The binder covered a patch on a PilZ domain-containing protein from Novosphingobium, where a loop lies beside a helix with both nonpolar and charged side chains. Every structure and effect on binding described here came from computation, with no experiment behind it.

Target sequence: MSSDLGCTRAFAERAEVSLSCEVRQGARPWTRAQLDDISQAGFRIACMPGAKRGTPLRIRIPGLEILNAEIRWLQDEAVGCEFTSPLHVAVFEHIVRQCRIG

Starting sequence of the 65-residue minibinder: QNIKERYEKLFEILERIRTELAEELGIEEAYLKTENGEPYIRIETEKGIIFKAILVGDKIEIILQ

Here is the predicted structure of the unmutated complex.
């Protein structure tokens, strides 16, 4: 078992959201996606049929530059993704103010 | 002042650009971009001209690309 000295839980806050955006992998066209969960470190796409692990994912959230991510897991058609560079806290807070459920 | 406040002000300005001014000013696309830790708004017009809107103190400066 690994031991982890000095482990810090950065970006622990996840927010439930309803956020319509666009995603693409590789040379395929942009497609519409719905995010239901986001943090500074990553997000969950509710349904993305045909998503391919190992291919970089780009995401276009309204009002933001295109962001890069990687798929961390696939379950049914849901996709868990991690940003290649975490969002600045102010960017995360902006998204939550616009899109948070509940 | 601090970087978080700069993001917040730029997001307020961006919302006005995207919702209230884009059609009037011929703006095709506007979004917040971060370079070297500094946020700014990138604006592209329908004619393909690109501007940066940067925050200097309390004021916005427009820079042609």
């Amino acid at each position: 078992m690994s031991s982890d000295l000095g482990c810090t839980r950065a970006f622990a806050e996840r927010a439930e959201v309803s956020l319509s955006c666009e995603v693409r992998q590789g040379a395929r066209p942009w497609t519409r996606a719905q995010l239901d969960d986001i943090s500074q470190a990553g997000f969950r796409i509710a349904c993305m049929p045909g998503a391919k692990r190992g291919t970089p994912l780009r995401i276009r959230i309204p009002g933001l530059e295109i962001l890069n991510a990687e798929i961390r897991w696939l379950q049914d058609e849901a996709v868990g993704c991690e940003f290649t560079s975490p969002l600045h806290v102010a960017v995360f807070e902006h998204i939550v103010r616009q899109c948070r459920i509940g | 002042q601090n970087i978080k406040e700069r993001y917040e002000k730029l997001f307020e300005i961006l919302e006005r650009i995207r919702t209230e001014l884009a059609e009037e000013l011929g703006i095709e696309e506007a979004y917040l971009k971060t370079e070297n830790g500094e946020p700014y708004i990138r604006i592209e017009t329908e004619k393909g001209i690109i501007f940066k809107a940067i925050l200097v103190g309390d004021k916005i400066e427009i820079i042609l690309q």

The binder's first helix lay against the target's His88 and the helix that follows it, while its first strand ran along the target's Gly63, Leu64 and Glu65. Each variant was built on the best design so far, the incumbent, and compared with it. All mutations were in the binder.

## Variant 1: Y31L

Tyr31, on the first strand, rested against the target's Gly63, Leu64 and Glu65. In the prediction, Y31L looked like a step backward. The shorter leucine no longer reached Glu65, and the binder's Lys4 lost its salt bridge to the target's Glu93. New contacts appeared along the helix, but apparently did not compensate.

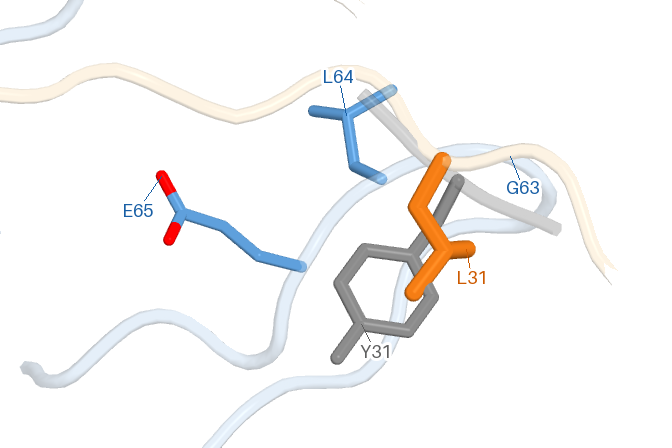
Y31L beside the target's Gly63, Leu64 and Glu65, with the old side chain gray, the new one orange and target residues blue. Throughout, dashed lines are the polar contacts of just the one model drawn; the text goes by what most predictions agree on, which may be fewer bonds.

## Variant 2: K4S+F11L+Y31F

On the binder's helix, Lys4 paired with the target's Glu93 and Phe11 touched Leu64, Val91 and His94; Tyr31 lay on the target's loop. In this variant, predicted recognition of the target was poorer. Phe31 kept the loop contacts, Leu11 gave up Leu64, and Ser4 only grazed the surface. The lost salt bridge was a plausible cause, though not an isolated one.

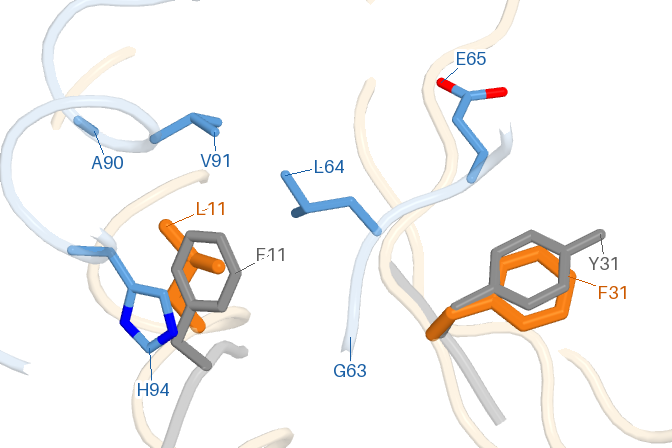
F11L and Y31F near the target's Gly63 to Glu65, Val91 and His94.

## Variant 3: K4V+Y7E

Lys4 supplied the salt bridge, and Tyr7, a helical turn away, lay across the target's His88, Ala90 and Val91. The model suggested that K4V+Y7E severely hindered recognition, and it found no reliable bound arrangement. Removing a positive charge near the target's Glu93 and putting a carboxylate on a largely nonpolar patch could both have hurt.

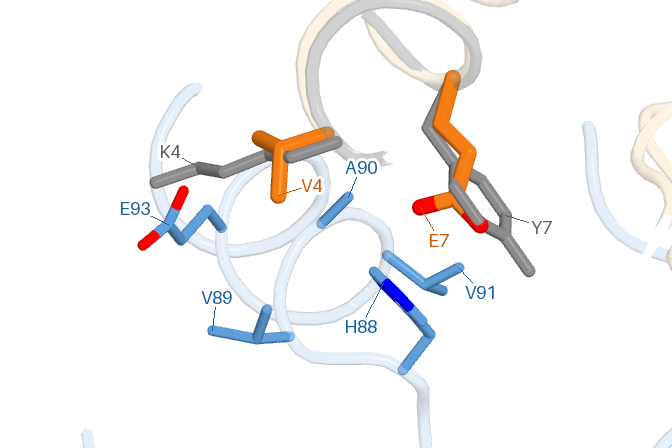
K4V and Y7E overlaid on the earlier pose, near the target's His88 to Val91 and Glu93.

## Variant 4: F11L

Phe11 bridged the target's Leu64, Val91 and His94. With F11L alone, the target was predicted to find a tighter partner, and this became the incumbent. Leu11 kept Val91 and His94, the binder's Glu15 gained a hydrogen bond to His94, and Lys4 settled against His88 and Val89. The smaller side chain may have let the helix seat better. This also shifted suspicion in variant 2 toward K4S or Y31F.

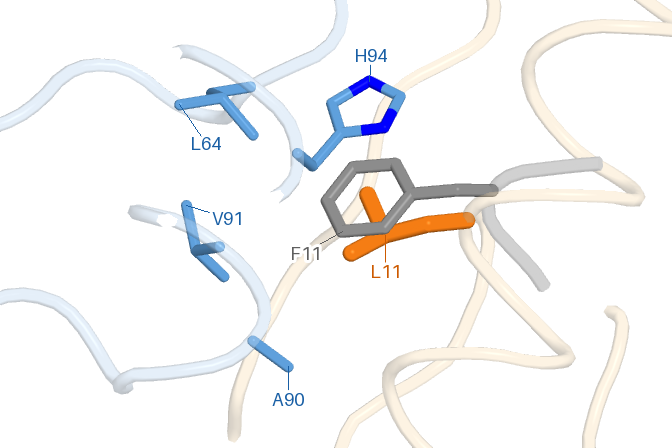
F11L among the target's Leu64, Ala90, Val91 and His94.

## Variant 5: I3L+R18F

Near opposite ends of the binder's helix, Ile3 brushed the target's His88 and Arg18 lay against Pro62 and Gly63. Placed in the incumbent, I3L+R18F shifted predicted binding unfavorably. Leu3 made fuller contact with His88, but Phe18 lost Pro62. A rigid ring may have followed the loop less well than arginine's long, flexible chain.

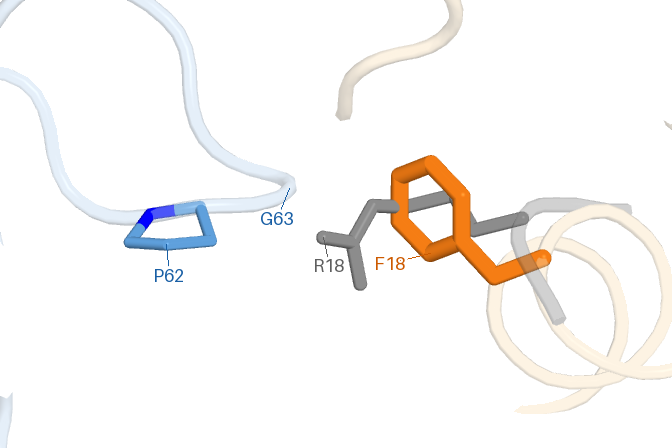
R18F beside the target's Pro62 and Gly63.

## Variant 6: L11F+E15P+I62V

Leu11 touched the target's Val91 and His94, Glu15 hydrogen-bonded to His94, and the binder's Ile62, on the fourth strand, had no steady target contact. The triple mutant performed like the incumbent in the model and was not kept. Pro15 lost His94, while Phe11 regained Leu64 and the binder's Lys33 formed a salt bridge with Glu65. Gains may have offset losses, although proline usually strains a helix.

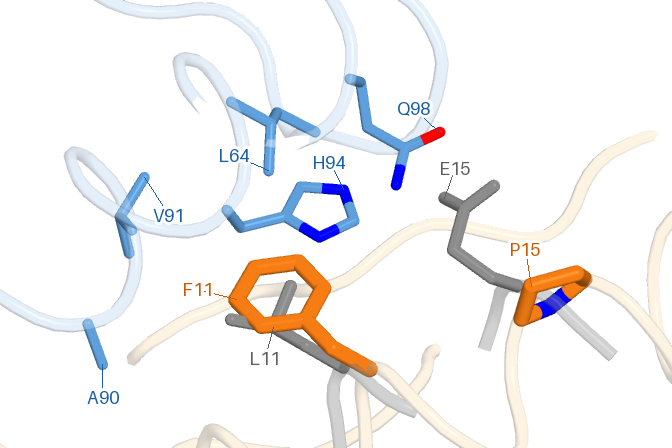
L11F and E15P near the target's Leu64, Val91, His94 and Gln98.

## Variant 7: K4R+L32V+K33G

Lys4 touched the target's His88, Val89 and Glu93. On the strand, Leu32 made backbone hydrogen bonds with Gly63 and Glu65 and leaned on Leu64, while Lys33 rested on Glu65. The modelled mutant looked like a long step backward. Arg4 preserved lysine's contacts, but Val32 lost Leu64, Gly33 hardly reached Glu65, and the binder's Glu15 parted from His94. The backbone bonds survived, suggesting that side-chain packing mattered too.

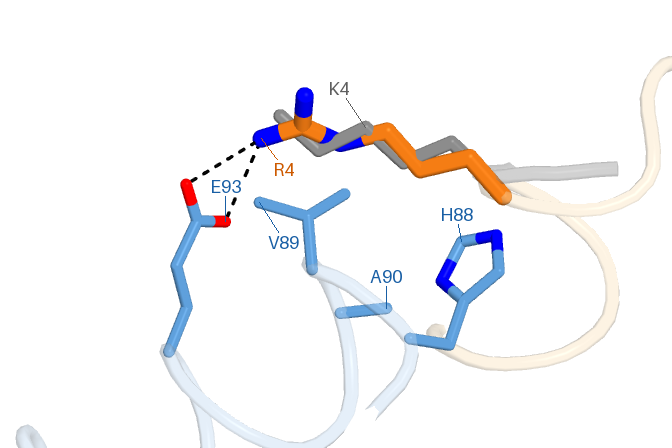
K4R near the target's His88, Val89, Ala90 and Glu93.

## Variant 8: Y31L+I50V

Tyr31 covered the target's Gly63 to Glu65, whereas Ile50, on the third strand, made no steady target contact. In the Y31L+I50V variant, computed recognition was better, and it became the incumbent. Leu31 touched only Gly63 and Leu64, as in variant 1, but this time the Lys4 salt bridge survived. Either the Leu11 background or Val50 might account for the different result.

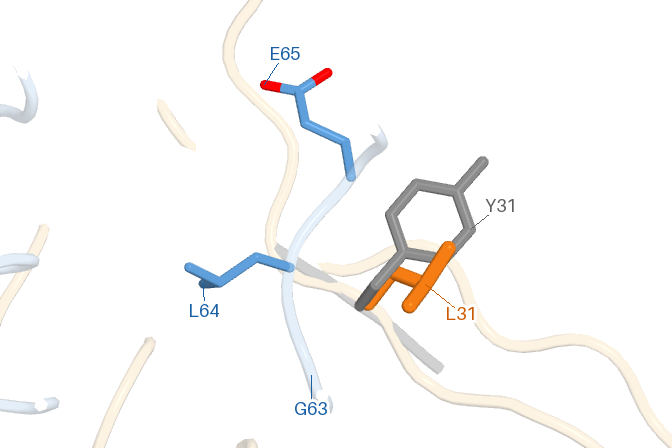
Y31L against the target's Gly63, Leu64 and Glu65.

## Variant 9: R18L

Arg18 lay against the target's Pro62 and Gly63. The model suggested that R18L greatly hindered recognition, leaving no trustworthy pose. Together with variant 5, this implied that a hydrophobic side chain was not enough here; arginine's reach or charge probably mattered.

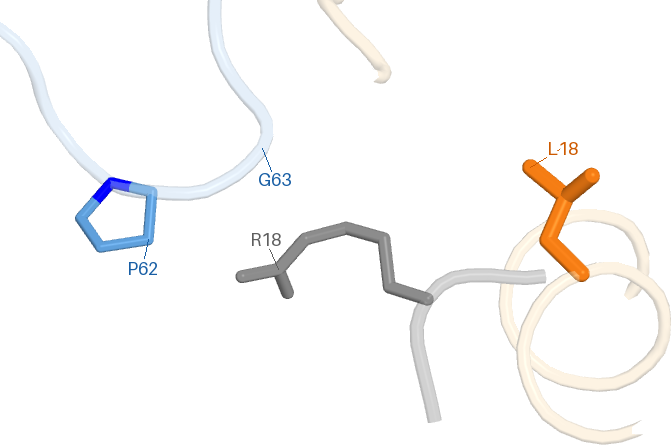
R18L overlaid on the earlier pose, beside the target's Pro62 and Gly63.

## Variant 10: F51Y

Phe51, on the third strand, had no lasting contact with the target. With F51Y, the target was expected to find an essentially unchanged partner, and the incumbent stayed. Tyr51 also made no steady contact, so its hydroxyl presumably had little to offer the interface.

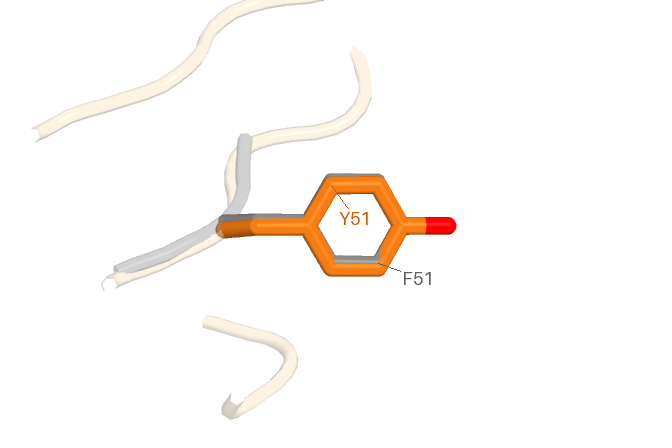
F51Y, with no target residue close enough to be drawn.

## Variant 11: I3L+E15R

Ile3 grazed the target's His88, and Glu15 both touched and hydrogen-bonded to His94. Placed in the incumbent, I3L+E15R moved computed binding in an unfavorable direction. Leu3 again met His88, but Arg15 found no steady partner. Replacing a hydrogen-bond acceptor with a long, positive donor probably suited His94 poorly.

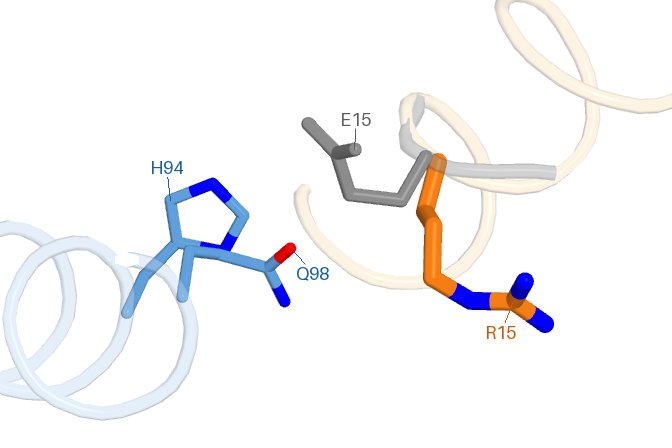
E15R near the target's His94 and Gln98.

## Variant 12: K4Y+K33Y+T34Y

Lys4 held the salt bridge to the target's Glu93, Lys33 rested on Glu65, and Thr34 shared a hydrogen bond with Glu65 involving the backbone. The binder bearing these tyrosines fell far short of the incumbent in the prediction. No dependable complex emerged. Bulky rings may have crowded the interface, and both lost lysines had faced acidic residues.

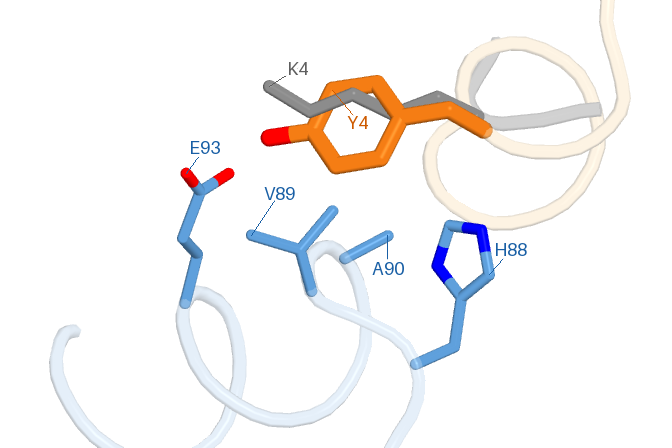
K4Y overlaid on the earlier pose, near the target's His88, Val89, Ala90 and Glu93.

## Variant 13: L14K+E15A+T34I

Leu14 touched the target's Gly63, Glu15 bonded to His94, and Thr34 bonded to Glu65. This mutant looked like a major setback in the model, which could not place it with confidence. A charge replacing nonpolar packing, a deleted carboxylate and a larger strand residue were all possible causes.

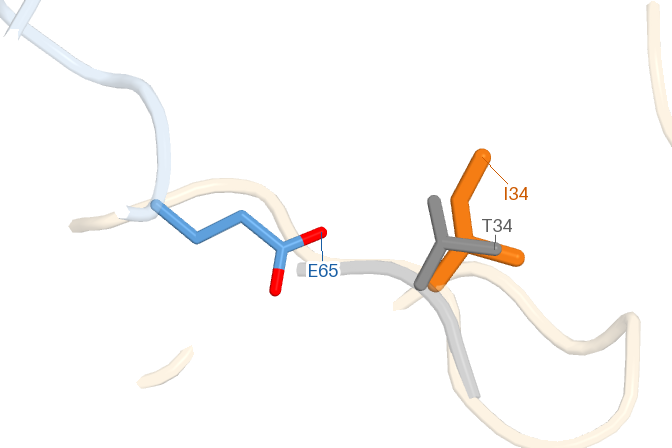
T34I overlaid on the earlier pose, beside the target's Glu65.

## Variant 14: K4A+E15S+L32N

Lys4, Glu15 and Leu32 engaged the target's Glu93, His94 and Gly63 to Glu65, respectively. In this variant, predicted recognition was much poorer, with no convincing pose. Alanine could not form the salt bridge, serine was probably too short for His94, and asparagine offered Leu64 a polar neighbor. Their separate costs remained unknown.

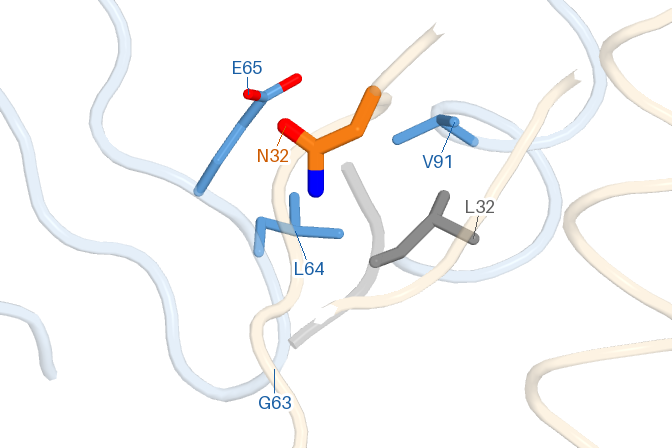
L32N overlaid on the earlier pose, near the target's Gly63 to Glu65 and Val91.

## Variant 15: E15D+L32V

Glu15 reached the target's His94, and Leu32 leaned on Leu64 while pairing with the loop backbone. The model suggested that E15D+L32V strongly impaired recognition. Asp15 bonded to the target's Gln98 instead, and Val32 kept the backbone bonds but lost Leu64. Each side chain was only one carbon smaller, so precise reach seemed important at one or both positions.

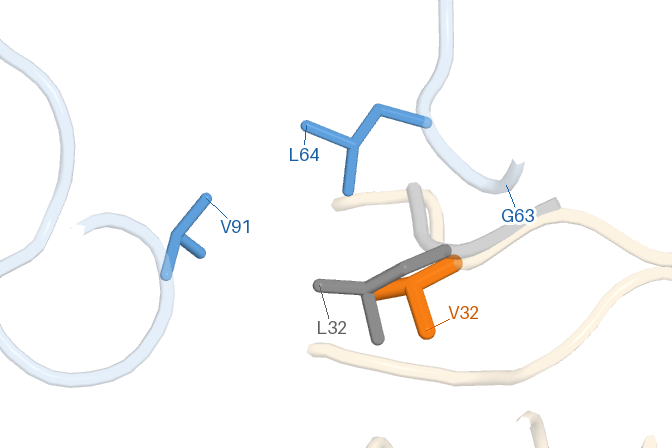
L32V near the target's Gly63, Leu64 and Val91.

## Variant 16: L32K+T34A

Leu32 and Thr34 tied the binder's strand to the target's Gly63 to Glu65. With L32K+T34A, the target was predicted to find a far looser partner, and the binding pose became uncertain. Lysine would put a charge beside nonpolar Leu64, and alanine favors strands less than threonine does; either could have disturbed the pairing.

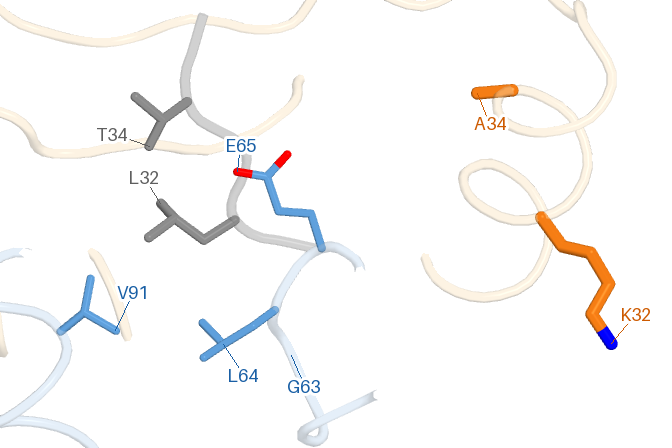
L32K and T34A overlaid on the earlier pose, near the target's Gly63 to Glu65 and Val91.

## Variant 17: I3L+L55V+V56A

Ile3 skimmed the target's His88, while Leu55 and Val56, on the third strand, had no steady target contacts. Placed in the incumbent, these mutations shifted predicted binding favorably, and all were carried forward. Leu3 rested on His88, and Val55 and Ala56 remained off the interface. The fuller contact may have helped, having perhaps been outweighed in variants 5 and 11, but indirect effects of the strand mutations could not be excluded.

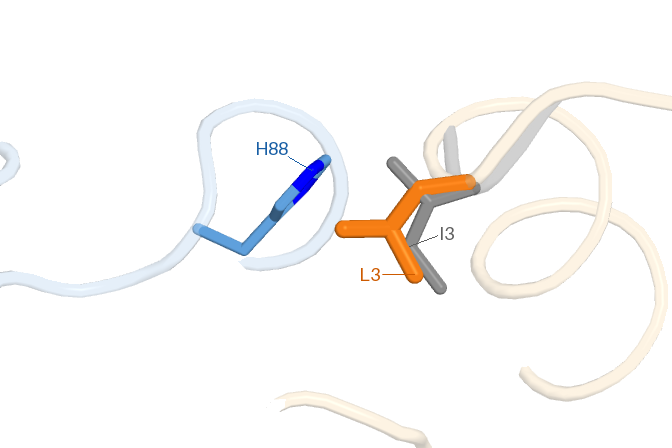
I3L beside the target's His88.

## Variant 18: Y7L+T34N

Tyr7 spanned the target's His88, Ala90 and Val91, and Thr34 bonded to Glu65. The binder bearing Y7L+T34N greatly underperformed the incumbent in the model and had no credible pose. Leucine may have covered too little of the patch, or asparagine may have unsettled the strand.

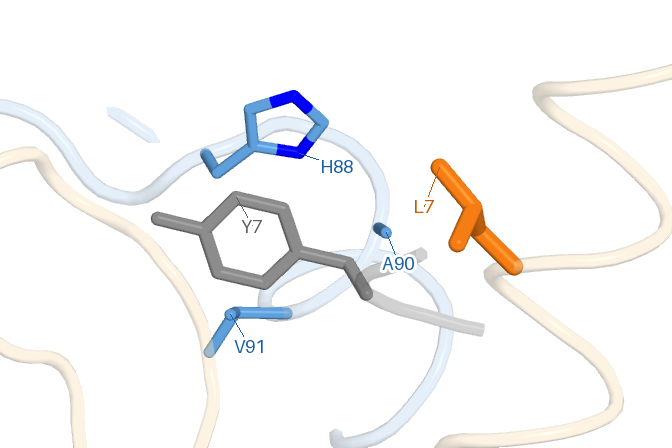
Y7L overlaid on the earlier pose, near the target's His88, Ala90 and Val91.

## The resulting design

The best design was variant 17, carrying I3L+F11L+Y31L+I50V+L55V+V56A. It was predicted to bind far better than the start, with a confidently modelled interface.

Final sequence: QNLKERYEKLLEILERIRTELAEELGIEEALLKTENGEPYIRIETEKGIVFKAIVAGDKIEIILQ

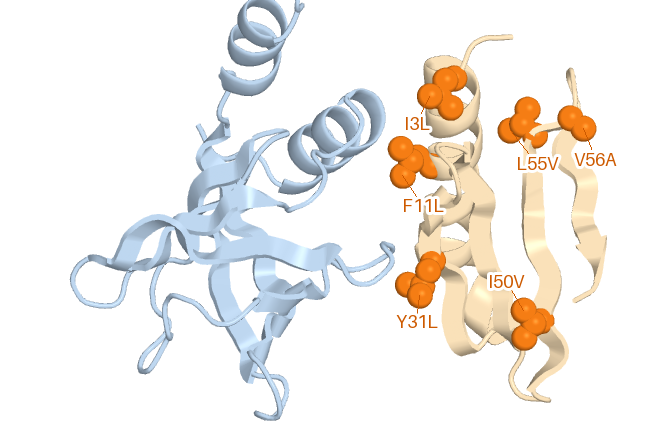
The final complex, with the target pale blue, the binder pale orange and side chains that differ from the start as orange spheres.

On the binder's helix, the predictions favored a positive side chain at position 4 for the target's Glu93, tyrosine at 7 across His88, Ala90 and Val91, leucine at 11 against Val91 and His94, and arginine at 18 along Pro62 and Gly63. Only the preferences at 11 and 18 rested on single mutations. Glutamate at 15 suited His94, although one combination tolerated its loss. Leucines at 3 and 31 helped, if at all, in a way that depended on the accompanying mutations.

On the strand, the predictions favored backbone pairing with the target's Gly63 and Glu65, leucine at 32 to reach Leu64, and Lys33 and Thr34 beside Glu65. They argued against removing the charge at 4, placing hydrophobic residues at 18, shortening or adding polarity at 32, and putting charges at the packing positions 7 and 14.